# Exploring an antibody interface with an AIG2-like protein

The target was a gamma-glutamylcyclotransferase AIG2-like domain-containing protein from Bacillota.

Target sequence, possibly a single domain (residues named without a prefix): MIKHVFVYGTLMSGLANHHVLKPYIKAIEPAKTAGRIYHLPYGYPAYCDDDGNGEVTGELVELKDIDQALVSLDQLEDYFGPGCANNLYDRIVRPVIAADGRIVDAYIYAWHDRESLAVLGELVPGGDWREYIRNVSAPPWRLG

Starting antibody Fv (heavy chain H:, light chain L:, each numbered sequentially): VH: QVQLQESGPGLVAPSQSLSITCTVSGFPLSSKVLNWVRQPPGKGLEWLGMIVVNGDTYYNSALKSRLSISKDNSKSQVFLKMNSLHTDDTARYYCARQGAADLRYWGQGTTVTVSS VL: DIVLTQSPASLSASVGETVTITCRASGNVNILLAWYQQKQGKSPQLLVYYAKKLLDGVPSRFSGSGSGTQYSLKINSLQPDDFGSYYCQHHYSSLTFGGGTKLEIK

Structure prediction before any mutation:
Amino acid sequence: MIKHVFVYGTLMSGLANHHVLKPYIKAIEPAKTAGRIYHLPYGYPAYCDDDGNGEVTGELVELKDIDQALVSLDQLEDYFGPGCANNLYDRIVRPVIAADGRIVDAYIYAWHDRESLAVLGELVPGGDWREYIRNVSAPPWRLG
Amino acid sequence: QVQLQESGPGLVAPSQSLSITCTVSGFPLSSKVLNWVRQPPGKGLEWLGMIVVNGDTYYNSALKSRLSISKDNSKSQVFLKMNSLHTDDTARYYCARQGAADLRYWGQGTTVTVSS
Amino acid sequence: DIVLTQSPASLSASVGETVTITCRASGNVNILLAWYQQKQGKSPQLLVYYAKKLLDGVPSRFSGSGSGTQYSLKINSLQPDDFGSYYCQHHYSSLTFGGGTKLEIK
């Protein structure tokens, strides 16, 4: 049974939607997974799992009350179930590497339509969205 | 169940200001982008603006000087204000929650008539 | 700002016919184009996003196509429920709608 979620965006500690996770956190630690993330002009990132060359920095969260936690997370991410065309994100399972080298299978919310990411968003260099938004004084995605 | 409902004044005099509230449910407002769109009677759809997750706002360039969008995440409410009303601002006003690059969920709209 | 030009502005057709509505953008919108249906007195409803992707619950007789600056919505074998207004919309430099196409029963 999967009891962990990997978060890489607004759900991370100290960020805008962390409060959605907070009631369900048993433990939280820095972690990484393979893939890429894009910054969207809407103020949140999107994960793509289709290119084995990238690395994403985030947090591995061990959840208490996993069923209720997933109801809240799925609602936040517009995940309505496997194969639903209306999904904004898909909840998938990926191996996540904790800071001590442990490999843990965790849920991750990946952008449903991966082909739109290069058009809609900007690749986050180095895959660290917290660092990206902290260090970026330039505007996010240009709308003009 | 994603739901959006607009609430506005109905009738407003020219030169005054319009205020419309969009009350949302079925999702955390802090996680989603909300858009305002209007439709004058018998005419097409006109995008007014949006408020994104971090609270930044973007507006239709032709109307930007008269528009203000804000939100209260704790009340699940998004607000549209339009100043210096003209009679051709008479329209049905919609709030719509964005999907990816589309307006996926729409309210029923509220009609605002600008008349002396 | 990108301008979307829909054609035709109005169209009369019979049940069972196939119709095509076009949307031309004044600049490349990179498949960030959606199609909406609006029935008389109702809110718009999303049909197609990313130019070609059908929203769940939309009948398969609807299809979107196009790239760059040229996009189309095709409705095969028209049903009585398909009559109404259709709008294209893009989201790249701003969010704008086409002028609309009114599809009426002949």

All structures and binding changes described here were predicted by computation, not measured.

## 1. H:Asp56 to Asn

Changing H:Asp56 to Asn in CDR-H2 gave a predicted gain over the starting design. The aspartate had no stable partner, while the asparagine just grazed Ala138. Elsewhere, H:Lys32 gained a salt bridge with Asp78, and H:Tyr58 settled against Pro140. With so little direct contact, removing the charge may have helped indirectly. The replacement was kept.

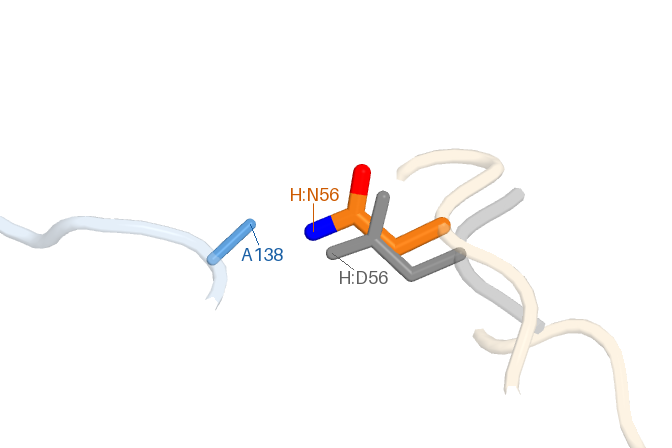
H:Asp56 to Asn near Ala138, with the old side chain gray, the new one orange and the target blue. The close-ups each come from a single predicted structure, whose polar contacts are dashed; only those that persist from model to model count as bonds in the text.

## 2. H:Ser30 to Thr and H:Ser31 to Ala

With H:Ser30 to Thr and H:Ser31 to Ala in CDR-H1, the mutant was expected to be a stronger binder than the best design so far. Threonine preserved the backbone and side-chain hydrogen bonds to Asn17 and also leaned on Ala16. Alanine rested against Leu76, as serine had.

A less polar loop plausibly suited these nonpolar neighbors, although neither replacement could be credited alone. Both were carried forward.

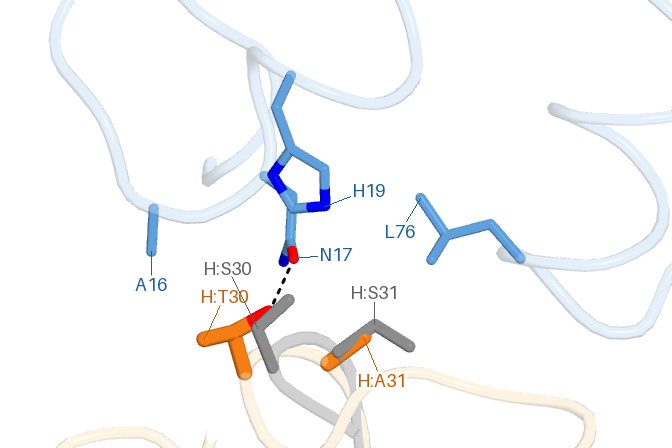
H:Ser30 to Thr and H:Ser31 to Ala, with Ala16, Asn17, His19 and Leu76.

## 3. H:Pro28 to Leu

A predicted gain followed from H:Pro28 to Leu, also in CDR-H1. Proline had sat against Leu76, whereas leucine lightly brushed Asn17, His19, Val20 and Leu76. H:Lys32 now lay against Asp78, and H:Tyr58 against Leu143. Leucine's longer reach, or a backbone freed from the proline ring, may have improved the fit. This mutant became the best design so far.

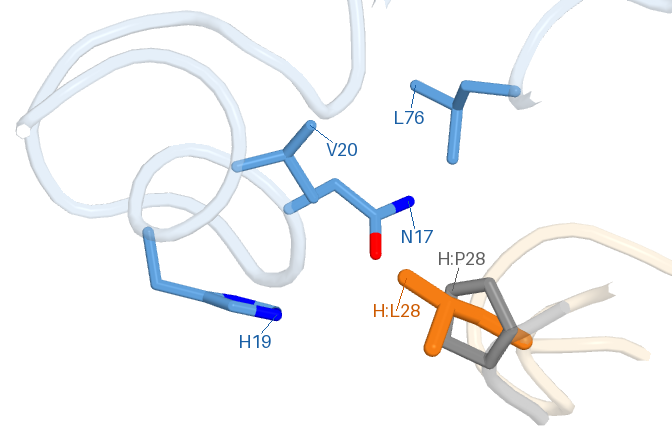
H:Pro28 to Leu among Asn17, His19, Val20 and Leu76.

## 4. H:Arg97 to His

In CDR-H3, H:Arg97 to His caused a large predicted loss. Arginine had formed a salt bridge with Asp78, but histidine found no lasting contact. The bridge from L:Lys53 to Glu115 also disappeared, and new light-chain hydrogen bonds to Asn86 did not compensate. Being shorter and mostly neutral, histidine was probably a poor partner for the aspartate. Arginine stayed.

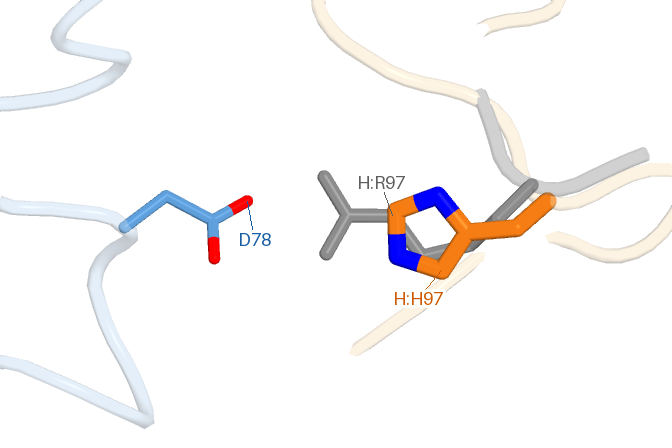
H:Arg97 to His beside Asp78.

## 5. H:Tyr105 to Phe

Predicted binding hardly moved with H:Tyr105 to Phe in CDR-H3. Tyrosine had only skimmed Phe80, and phenylalanine, which lacks the hydroxyl, made no persistent contact. Both the hydroxyl and that glancing touch therefore seemed dispensable. The replacement was not kept.

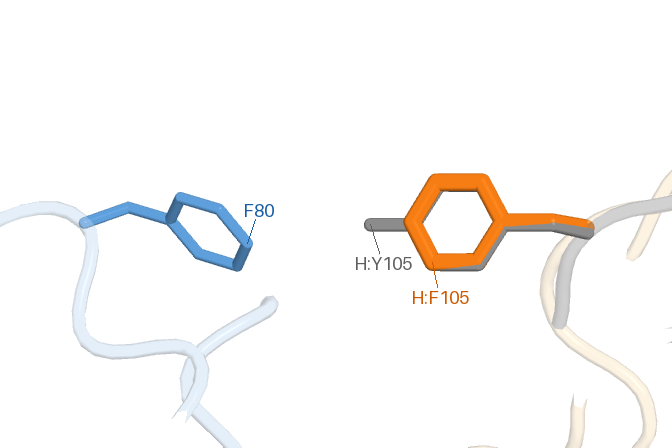
H:Tyr105 to Phe near Phe80.

## 6. H:Lys32 to Arg

The CDR-H1 mutant H:Lys32 to Arg was expected to bind about as well as the best design so far. Both residues hydrogen-bonded to the Leu76 backbone, but arginine lay against Leu88 instead of Asp78. L:Tyr49 lost its bond to the Ala85 backbone. Either long, positive side chain apparently could serve as the donor here, and lysine was retained.

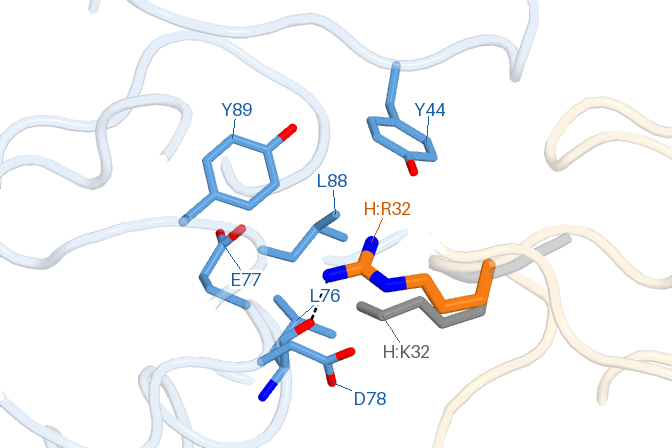
H:Lys32 to Arg, with Tyr44, Leu76, Glu77, Asp78, Leu88 and Tyr89.

## 7. H:Tyr58 to Asp and H:Ala100 to Gly

Combining H:Tyr58 to Asp in CDR-H2 with H:Ala100 to Gly in CDR-H3 left predicted binding essentially unchanged. Aspartate met Trp141, where tyrosine had covered Pro139 and Leu143. Glycine gave up alanine's contact with Trp111 but preserved the backbone hydrogen bond to Tyr42. The lost contacts may have mattered little, or the two replacements may have offset each other. Neither was adopted.

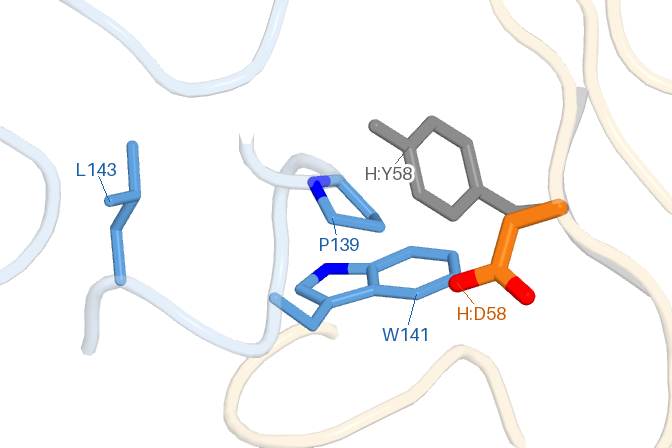
H:Tyr58 to Asp, with Pro139, Trp141 and Leu143.

## 8. H:Ala100 to Gln

Taking H:Ala100 to Gln produced a mutant expected to be a weaker binder. Glutamine still touched Trp111, reached Leu88, and hydrogen-bonded to Asp113 and the Asn87 backbone. However, the backbone bond to Tyr42, which both alanine and glycine had made, was gone.

Fitting in the larger side chain may have shifted the loop, and new hydrogen bonds often merely repay the cost of shedding water. Alanine remained.

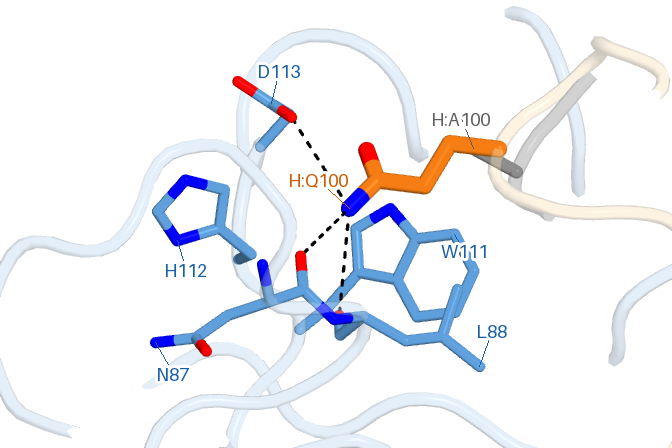
H:Ala100 to Gln among Asn87, Leu88, Trp111, His112 and Asp113.

## 9. H:Tyr59 to Leu

No appreciable predicted change came from H:Tyr59 to Leu in CDR-H2. Neither side chain engaged the target consistently, which probably explained why the aromatic ring could be removed at no evident cost. The best design so far kept its tyrosine.

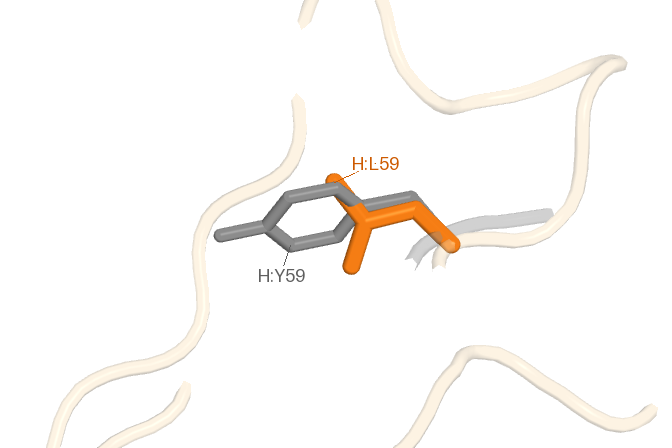
H:Tyr59 to Leu, with no target residue close enough to be drawn.

## 10. H:Arg97 to Lys

With H:Arg97 to Lys, predicted binding stayed roughly level. Lysine maintained the salt bridge with Asp78, although H:Tyr58 slipped off Leu143. Set beside the histidine mutant, this suggested that the position needed a positive charge with enough reach, more than arginine's particular shape. The replacement was not carried forward.

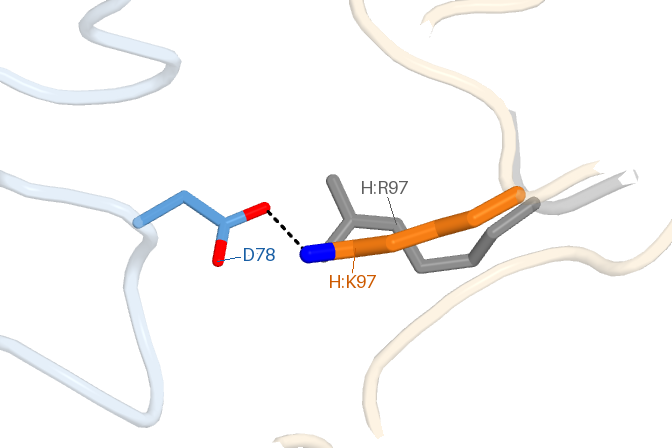
H:Arg97 to Lys beside Asp78.

## 11. L:Leu32 to Val and L:Ser93 to Tyr

Together, L:Leu32 to Val in CDR-L1 and L:Ser93 to Tyr in CDR-L3 gave neither a predicted gain nor a loss. Valine contacted Leu120 in place of Val119. Tyrosine rested on Pro41, whereas serine had faintly touched Trp141, Arg142 and Leu143.

L:Tyr50 and L:Tyr92 also reached Leu120, but H:Tyr58 left Pro139 and Leu143, and H:Lys32 left Asp78. New light-chain contacts seemed to balance lost heavy-chain ones. The pair was set aside.

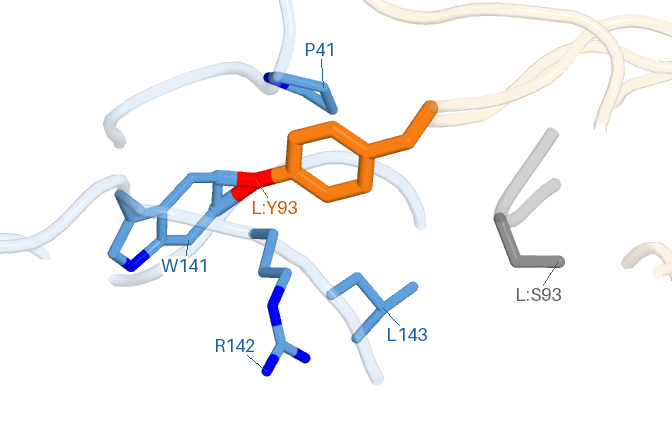
L:Ser93 to Tyr, with Pro41, Trp141, Arg142 and Leu143, and the old binder laid onto the new pose.

## 12. H:Lys32 to Thr and L:Tyr49 to Met

Pairing H:Lys32 to Thr with the framework replacement L:Tyr49 to Met led to a predicted loss. Threonine reproduced neither lysine's bond to the Leu76 backbone nor its contact with Asp78. Methionine only brushed Asp113, whereas tyrosine had hydrogen-bonded to that residue and the Ala85 backbone. L:Lys53 exchanged its Glu115 salt bridge for bonds to Ala85 and His112.

Threonine was probably too short, and methionine has no hydroxyl, so either could have been responsible. Both were dropped.

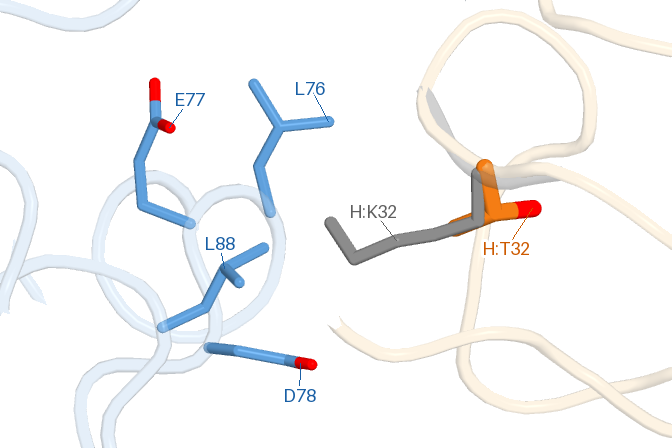
H:Lys32 to Thr, with Leu76, Glu77, Asp78 and Leu88.

## 13. L:His91 to Trp

The mutant carrying L:His91 to Trp in CDR-L3 was expected to be a comparable binder. Histidine had hydrogen-bonded to Tyr42 and nestled against it, Trp141 and Leu143. Tryptophan retained only the packing against Tyr42. Its broader ring may have made up the difference, though the contacts did not settle this. Histidine stayed.

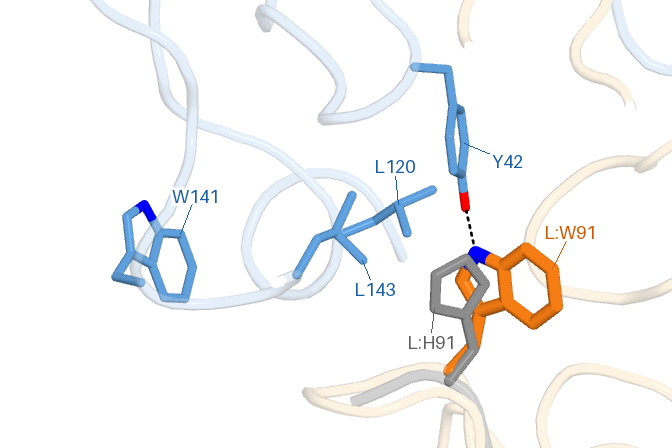
L:His91 to Trp among Tyr42, Leu120, Trp141 and Leu143.

## 14. H:Val33 to Lys and L:Ser94 to Asn

H:Val33 to Lys in CDR-H1, with L:Ser94 to Asn in CDR-L3, was expected to make a far weaker binder. Valine had pressed against Tyr42, while serine had scarcely reached Leu143. The mutant could not be placed reliably on the target, so its contacts were unknown. A long, charged side chain crowding Tyr42 was a plausible cause, but neither replacement was tested alone. Both were discarded.

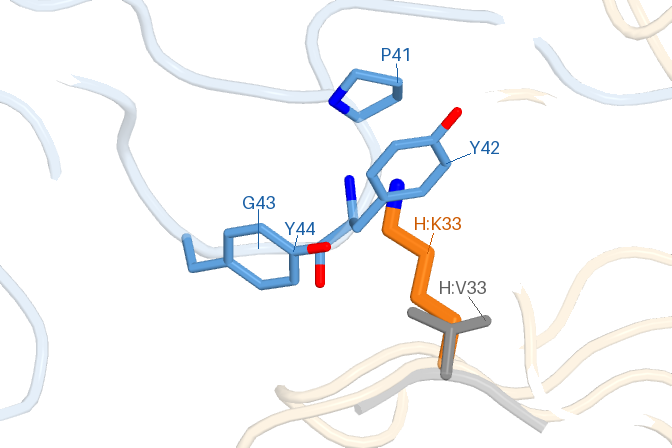
H:Val33 to Lys laid onto the earlier design's pose, with Pro41, Tyr42, Gly43 and Tyr44.

## 15. H:Ala31 to Glu

Changing H:Ala31 to Glu in CDR-H1 brought a large predicted loss. Glutamate kept the Leu76 contact and added hydrogen bonds to Thr10 and Asn17, but its negative charge came close to Glu77. Repulsion probably outweighed the new bonds at a site that had accommodated small, neutral serine and alanine. Alanine was retained.

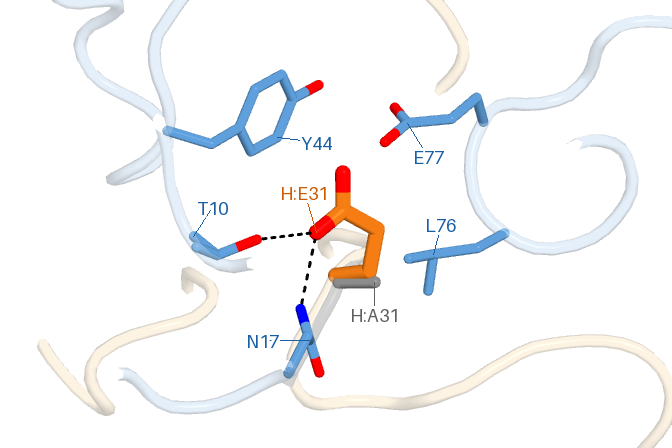
H:Ala31 to Glu, with Thr10, Asn17, Tyr44, Leu76 and Glu77.

## The final design and what the predictions favored

The best design overall came from mutant 3 and combined H:Pro28 to Leu, H:Ser30 to Thr, H:Ser31 to Ala and H:Asp56 to Asn. It was expected to be a far stronger binder than the starting antibody, and its interface was predicted with confidence.

Final sequence: VH: QVQLQESGPGLVAPSQSLSITCTVSGFLLTAKVLNWVRQPPGKGLEWLGMIVVNGNTYYNSALKSRLSISKDNSKSQVFLKMNSLHTDDTARYYCARQGAADLRYWGQGTTVTVSS VL: DIVLTQSPASLSASVGETVTITCRASGNVNILLAWYQQKQGKSPQLLVYYAKKLLDGVPSRFSGSGSGTQYSLKINSLQPDDFGSYYCQHHYSSLTFGGGTKLEIK

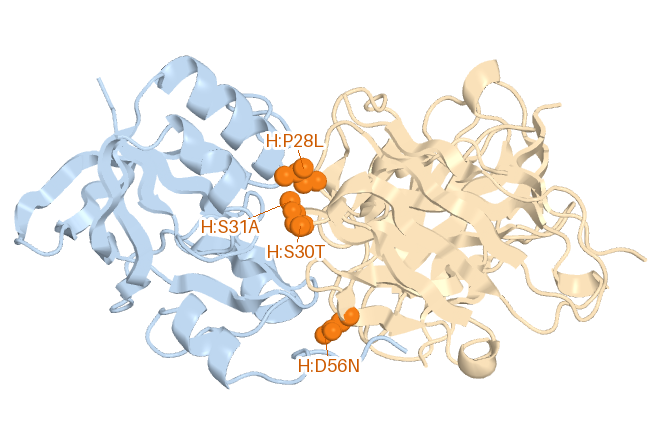
The whole final complex, with the target pale blue, the binder pale orange and side chains that differ from the start as orange spheres.

The predictions favored a snug, largely nonpolar surround for Tyr42. H:Val33, H:Met50 and H:Val52 lined it, H:Gln98, L:His91 and the H:Ala100 backbone supplied hydrogen bonds, and H:Val53 paired with its backbone. A small residue at H:100 seemed to preserve this arrangement.

Near Glu77 and Asp78, they favored long, positive side chains, with lysine or arginine serving at both H:32 and H:97. Along Asn17 and Leu76, the preferred combination was leucine at H:28, threonine at H:30 and a small, neutral residue at H:31. At the edge, H:56 fared better as asparagine than as aspartate.

The light chain held Asp113, Glu115 and Ser116 through L:Tyr49, L:Tyr50 and L:Lys53, and the Ala85–Asn86 loop through L:Leu55 and L:Asp56, although none of these was varied alone.

The predictions argued against an acid at H:31, histidine at H:97 and glutamine at H:100. With less certainty, because the replacements came in pairs, they also discouraged placing a charge at H:33, shortening H:32 or removing the tyrosine at L:49. Extra hydrogen bonds brought no predicted gain when they came with a nearby like charge or a lost backbone bond to Tyr42.